The target is a DUF3168 domain-containing protein, or one domain of it, with the sequence: MTIQSEVRAPLATALAGVTASVYQSPPETIIAPACVIVSDSPYMESTLINGAVTKVKINFIISAVVAYNNNAGALDGLEQLCIQILGAMPAGYVVGVVERPTIMNVGTGSFLMSDISVSTYYTQENN

The starting design is a 65-residue minibinder: SNLSPEELFELYDELALEAQGNPEWMNFFAGAQFRIANARSDEERVRVARRTIARYREMKAEAAQ

Here is the predicted structure of the unmutated complex.
């Protein structure tokens, strides 16, 4: 068992039902609306280590991204996506904050995005 | 490459504007801008910009064939 198989892949699977493209890491190409899983800083924090187990807290940011094409409805779309993400979070996750929306400019186009802090725990038996 | 970081980002911005009107290339620069926004250092931002320029030029050359 690995962090990929027990944490990252299940998170991406849980988010697959949102009305956005789900990316397990920052992709080369983004199609909005998008839900991007980003490793936070610090990524891992040790919580319990003994002779039998290693336990870490793993921190992610989920970035919700929508197109911002000269419309007042972009904020509503971002808010709906954020609510969907929060509702889709797997059991065992702690959801921190939803950060204020910010604008990401690309040429003359724009995207509206918000970061959602989430964390979970991973335990591995020591050999 | 001998471009200063300032010159590099000027070129990056010019190419991003050139990509206007083509959804595929616009989506490519959206991904690049996201990676730049999440970079941990100026060195990483420069590296992302340089790779983006190179990849965009490759994509354009392939599309022209």
């Amino acid at each position: 068992m690995t962090i990929q198989s027990e944490v990252r892949a299940p998170l991406a699977t849980a988010l697959a039902g949102v009305t956005a493209s789900v990316y397990q890491s920052p992709p080369e190409t983004i199609i909005a609306p998008a839900c991007v899983i980003v490793s936070d800083s610090p990524y891992m924090e040790s919580t319990l280590i003994n002779g039998a187990v290693t336990k870490v807290k793993i921190n992610f940011i989920i970035s919700a991204v929508v197109a911002y094409n000269n419309n007042a409805g972009a904020l509503d779309g971002l808010e709906q996506l954020c609510i969907q993400i929060l509702g889709a979070m797997p059991a065992g996750y702690v959801v921190g904050v939803v950060e204020r929306p910010t604008i990401m400019n690309v040429g003359t186009g724009s995207f509206l995005m918000s970061d959602i802090s989430v964390s979970t725990y991973y335990t591995q038996e020591n050999n | 490459s001998n471009l200063s970081p300032e010159e590099l980002f000027e070129l990056y911005d010019e190419l991003a504007l050139e990509a206007q009107g083509n959804p595929e290339w616009m989506n490519f620069f959206a991904g690049a801008q996201f990676r730049i926004a999440n970079a941990r250092s100026d060195e990483e931002r420069v590296r992302v910009a340089r790779r983006t320029i190179a990849r965009y030029r490759e994509m354009k050359a392939e599309a022209a064939q």

All structures and binding effects described here are computed, and none is measured.

The site on the target combines a largely hydrophobic strand surface, including V36, V38, M104, V106, F111 and M113, with loops around E28 and G107. The binder meets it mainly through helix 2, where F34 lies between the strands and target P26 and I30, A30 rests on F111, and Q33 lies against M104 and V106. Binder N27 and R35 hydrogen-bond to the backbone of the E28 loop, while F28 packs against E28 and R55, from helix 3, forms a salt bridge with it. At the other loop, binder L17 and Q20 meet target G107 and T108. Each variant is made from the best design so far, the incumbent, and compared with it.

The mutation N38R renders the binder stickier toward the target in the prediction. In helix 2, N38 only grazes target V38, whereas arginine reaches I61 and forms a salt bridge with D115. Its length and positive charge probably explain the gain, which comes even though binder Q20 loses its packing against target T108. This variant becomes the incumbent.

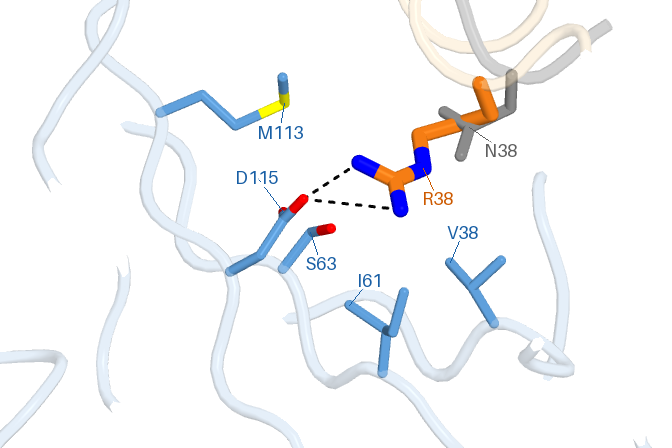
N38R, with the old side chain in gray, the new one in orange, and target V38, I61, S63, M113 and D115 in blue. Each close-up shows one of several predicted models, with close polar atoms joined by dashes; some don't hold up in repeat predictions, and the text doesn't count them.

The next variant carries F29N, and the computed verdict is that it strongly destabilizes binding. F29, in helix 2, makes only glancing contact with target V106, yet with asparagine there the binder cannot be placed reliably. So slight a contact does not explain the loss; the ring may instead support the binder's own fold.

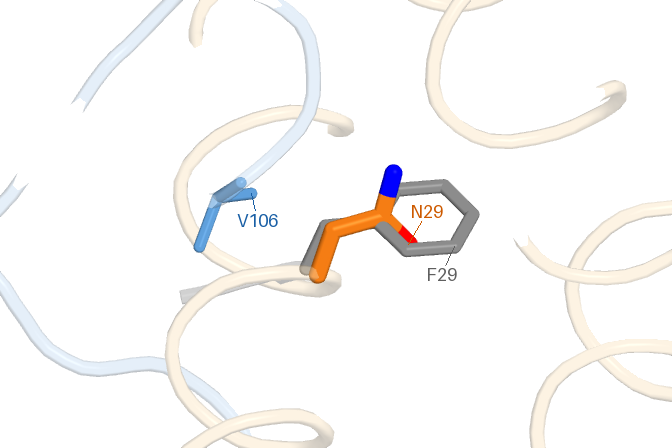
F29N beside target V106.

For A30L, the predicted effect on binding is highly favorable. Alanine at this helix 2 position touches target F111, while leucine reaches both F111 and I30. The larger hydrophobic side chain plausibly fills space between the target's strand and loop. Nearby, binder R38 gains contact with target M113, and binder R35 shifts a hydrogen bond from the backbone of E28 to that of P26. The incumbent now carries A30L/N38R.

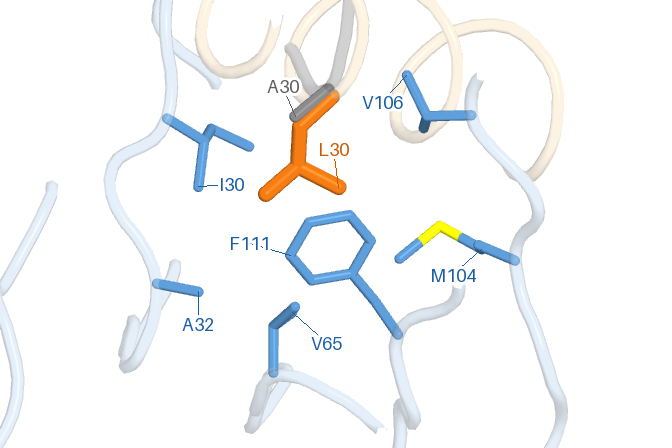
A30L among target I30, A32, V65, M104, V106 and F111.

The binder next receives F28Y, and the modelled outcome is a decline in binding. Tyrosine keeps this helix 2 position against target E28 and adds contact with T29, so the contacts offer no clear reason. One possibility is that the hydroxyl gives up water without finding a good partner.

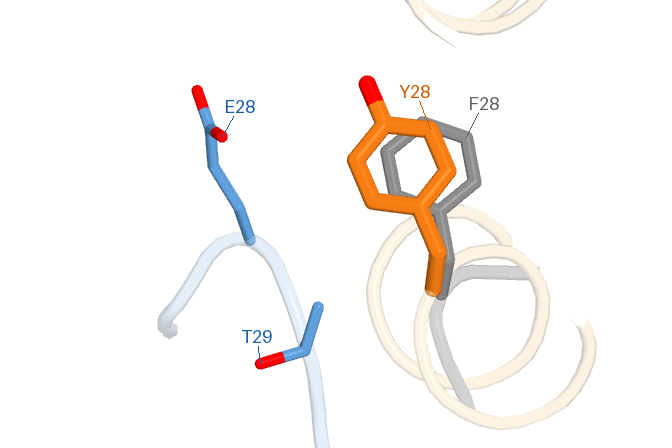
F28Y beside target E28 and T29.

If the binder undergoes Q33T, its complex with the target is expected to form about as readily. Threonine lies against target M104 and V106 just as glutamine does, which suggests that a short, branched side chain offers these hydrophobic residues enough surface. The incumbent keeps Q33.

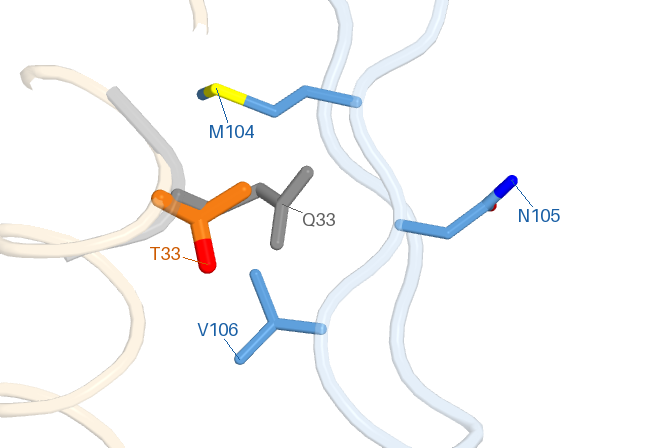
Q33T near target M104, N105 and V106.

Together, L17A/F28W/A32G leave the binder far less sticky in the model. A17 in helix 1 still meets target G107, W28 still lies against E28, and position 32 still only brushes E28. However, the salt bridge to E28 passes from binder R55 to R51, and binder F34 loses target M104. The bulky tryptophan might shift the interface, or glycine might loosen helix 2, but their effects cannot be separated from each other or from L17A.

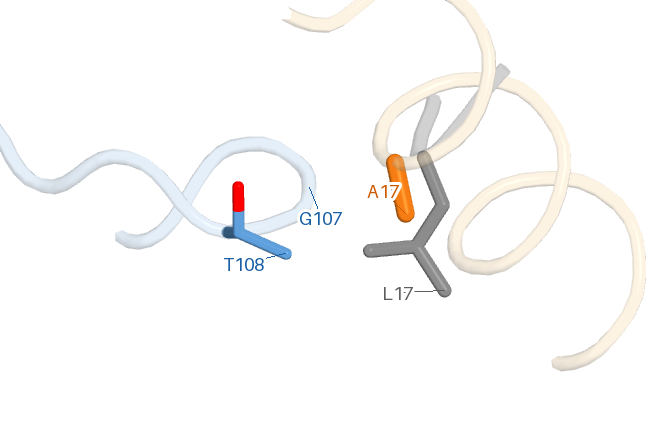
L17A near target G107 and T108.

For the variant F28L, the predicted verdict is neutral. Leucine preserves the contact with target E28 and adds T29, so an aromatic ring appears unnecessary here. Tyrosine touches the same residues and fares worse, a reminder that similar contacts need not mean similar outcomes. The incumbent is unchanged.

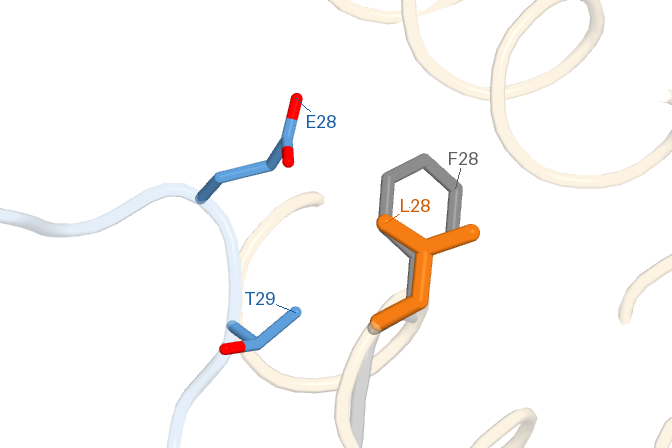
F28L beside target E28 and T29.

The computed effect of L17Y/F34L/R40Y is very unfavorable for binding, and no dependable bound arrangement emerges. In the incumbent, L17 rests on target G107, loop residue R40 skims S41, and F34 nestles among P26, I30, V36, V38, S63, V65, M104 and M113. Removing that ring is the most obvious suspect, although this variant alone cannot assign the blame.

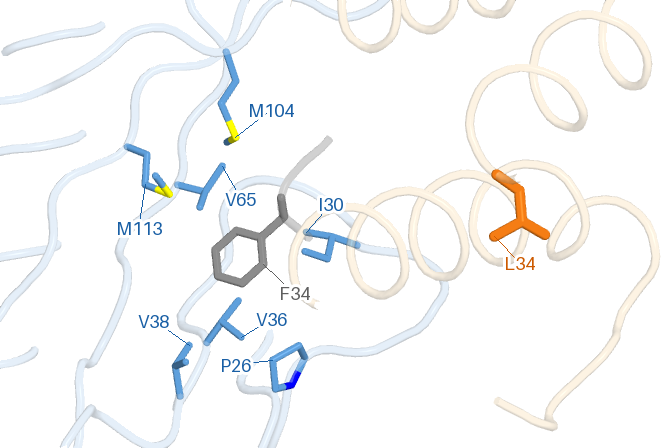
F34L, laid onto the earlier design's pose, with target P26, I30, V36, V38, V65, M104 and M113.

With A37K, the outcome is essentially no change in predicted binding. Alanine, late in helix 2, scarcely reaches target M104 and M113. Lysine packs against both and hydrogen-bonds to T102, but binder R35 loses its contacts with target P26. That loss, or the cost of ordering a flexible lysine, may offset the gains. The mutation is not kept.

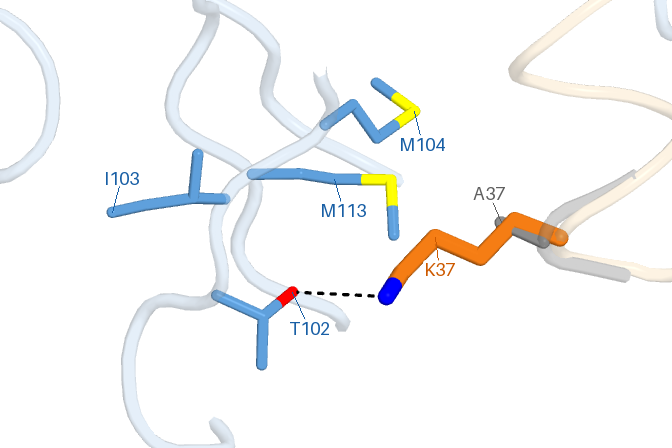
A37K near target T102, I103, M104 and M113.

If the binder undergoes R38S, the complex is predicted to form far less readily. The incumbent's arginine hydrogen-bonds to target S63, lies against M113 and pairs with D115; with serine, the model finds no convincing placement. Serine, like the original asparagine, is short and uncharged, which supports the inference that this position benefits from reach and positive charge.

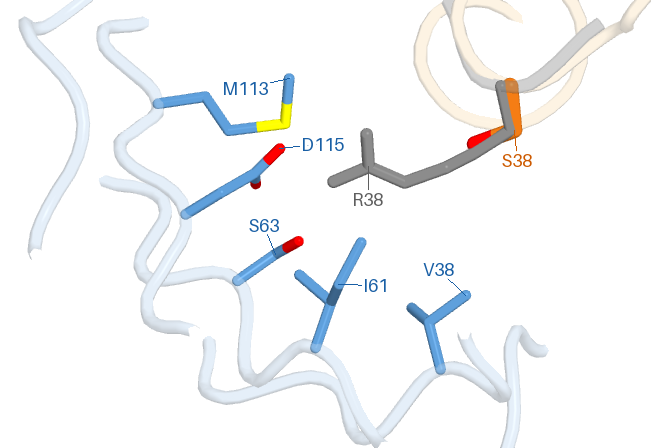
R38S, laid onto the earlier design's pose, with target V38, I61, S63, M113 and D115.

L30E makes the modelled binder much less sticky toward the target. Leucine sits against target I30 and F111, whereas glutamate leaves the binding geometry uncertain. A carboxylate in this hydrophobic spot would probably have to shed water with no countercharge to compensate, so L30 stays.

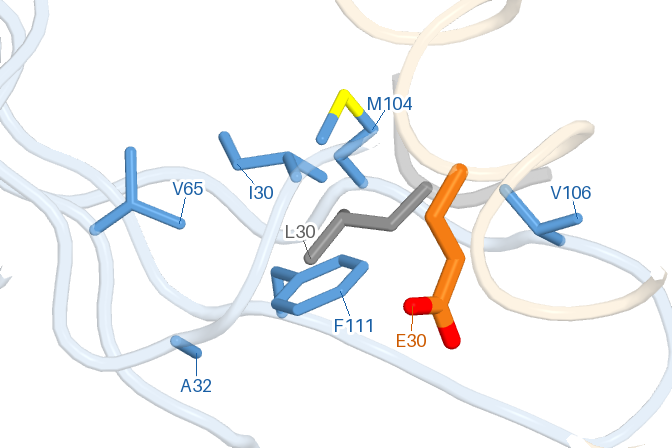
L30E among target I30, A32, V65, M104, V106 and F111.

The next variant combines L17V/F28L/Q33T, and the computed verdict is that it stabilizes binding. V17 touches target T108 as well as G107, L28 adds T29 to E28, and T33 retains M104 and V106. Binder R35 gives up its hydrogen bond to the target P26 backbone. Since F28L and Q33T are each neutral alone, the gain may come from valine's fit against the loop or from the combination; L17V is not tested separately. All three mutations join the incumbent.

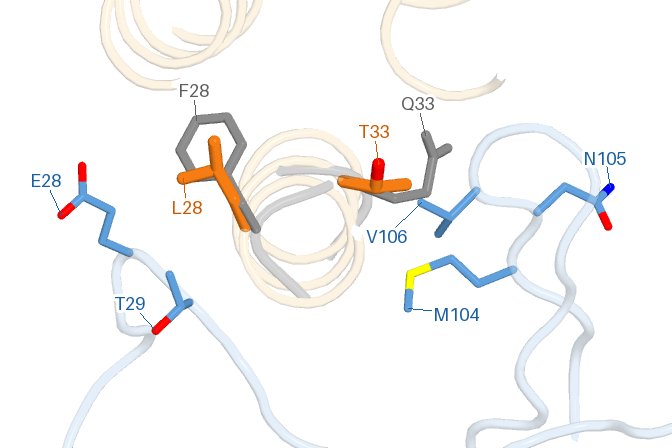
Q33T and F28L with target E28, T29, M104, N105 and V106.

For F34I, the predicted effect is strongly unfavorable. Phenylalanine spans the hydrophobic surface from target P26 and I30 to M104 and M113, and the isoleucine variant has no trustworthy bound structure. Although also hydrophobic, isoleucine is smaller and branches close to the backbone, so it probably cannot fill the space occupied by the flat ring.

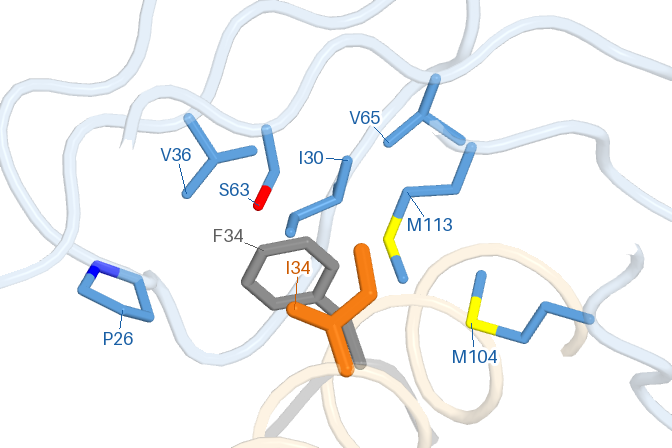
F34I among target P26, I30, V36, S63, V65, M104 and M113.

A37K is now made in the updated incumbent, and modelled binding again shows no real change. Here alanine has no consistent target contact, and lysine reaches M113 without the earlier hydrogen bond to T102. The position seems to accommodate a long side chain while gaining little from it, and A37 remains.

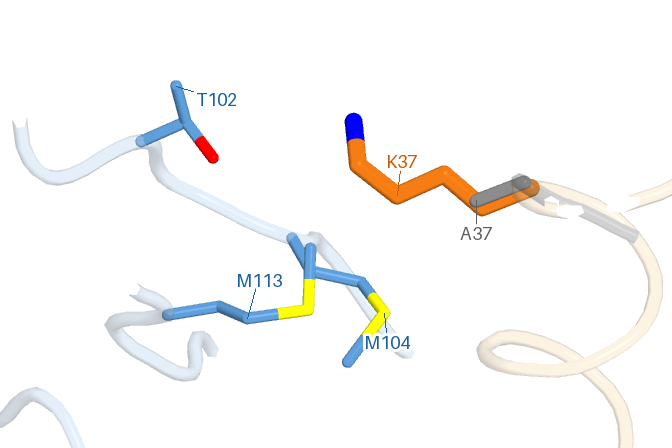
A37K near target T102, M104 and M113.

With N27L/L28V/R51G, the complex is expected to form much less readily. L27 touches target T29 and I31 but loses asparagine's packing and backbone-to-backbone hydrogen bond with I30. V28 keeps target T29 but loses E28, and G51 in helix 3 lacks even arginine's faint contact with E28. Binder R35 also loses its hydrogen bond to the target P27 backbone. The mutations appear collectively to loosen the hold on this loop, showing how side-chain changes can disturb even backbone bonds.

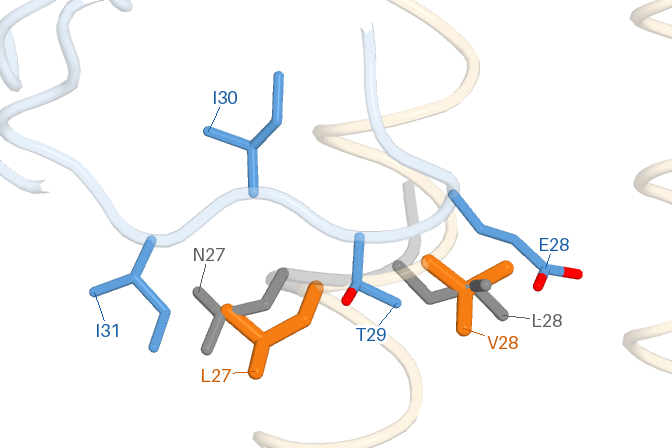
N27L and L28V beside target E28, T29, I30 and I31.

F29I/L30I/R40K renders the binder far less sticky in the prediction. Binder I29 packs against target V106, which phenylalanine only grazes; the isoleucine at binder position 30 retains target I30 and F111; and K40, like arginine, hardly reaches S41. These contacts do not account for the drop. Adjacent beta-branched residues may strain helix 2 or fit less well, but no single mutation is isolated.

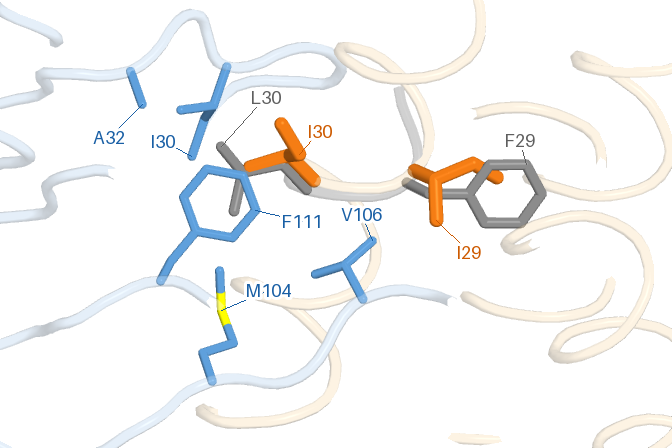
L30I and F29I with target I30, A32, M104, V106 and F111.

For F34L on its own, the computed verdict is severe destabilization of binding. Leucine keeps target I30, V36, M104 and M113 but loses P26, V38, S63 and V65. Together with F34I, this suggests that the ring's size and shape matter beyond hydrophobicity alone. It also means F34L could be enough to explain the decline of L17Y/F34L/R40Y. The incumbent stands.

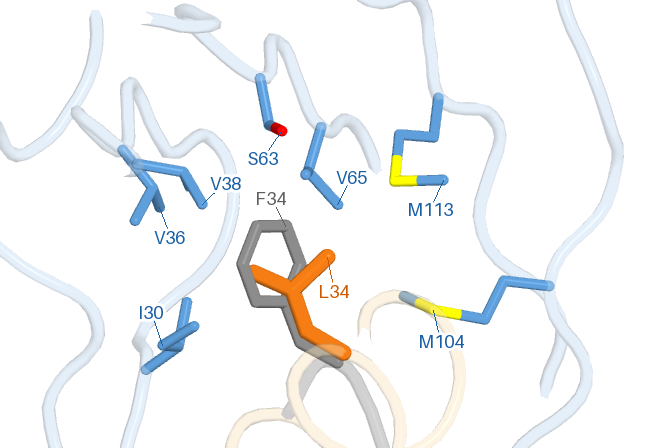
F34L among target I30, V36, V38, S63, V65, M104 and M113.

The best design overall carries L17V/F28L/A30L/Q33T/N38R. Its predicted binding is far better than that of the start, and its interface is modelled with confidence. Its sequence is: SNLSPEELFELYDELAVEAQGNPEWMNLFLGATFRIARARSDEERVRVARRTIARYREMKAEAAQ

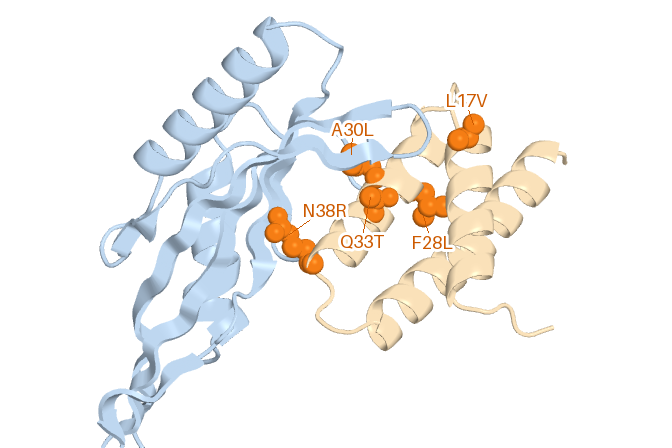
The final complex, with the target in pale blue, the binder in pale orange, and side chains that differ from the start as orange spheres.

Against this target, the predictions favor an interface carried by binder positions 30, 34 and 38, along one face of helix 2. They prefer leucine at 30 against target I30 and F111, phenylalanine at 34 across the hydrophobic strand surface, and arginine at 38 to reach D115. Around this core, they favor keeping binder N27 and R35, which hydrogen-bond to the backbone of the target's E28 loop, and F29, despite its slight target contact. At the margins, the compact set of V17, L28 and T33 is favored as a group, while lysine at 37 adds no clear benefit.

The predictions disfavor a smaller aliphatic residue at binder position 34, a negative charge at 30, a short neutral side chain at 38, asparagine at 29 and tyrosine at 28. They also argue against combinations that break the backbone hydrogen bonds to the target loop, and against accepting a mutation merely because it adds contacts.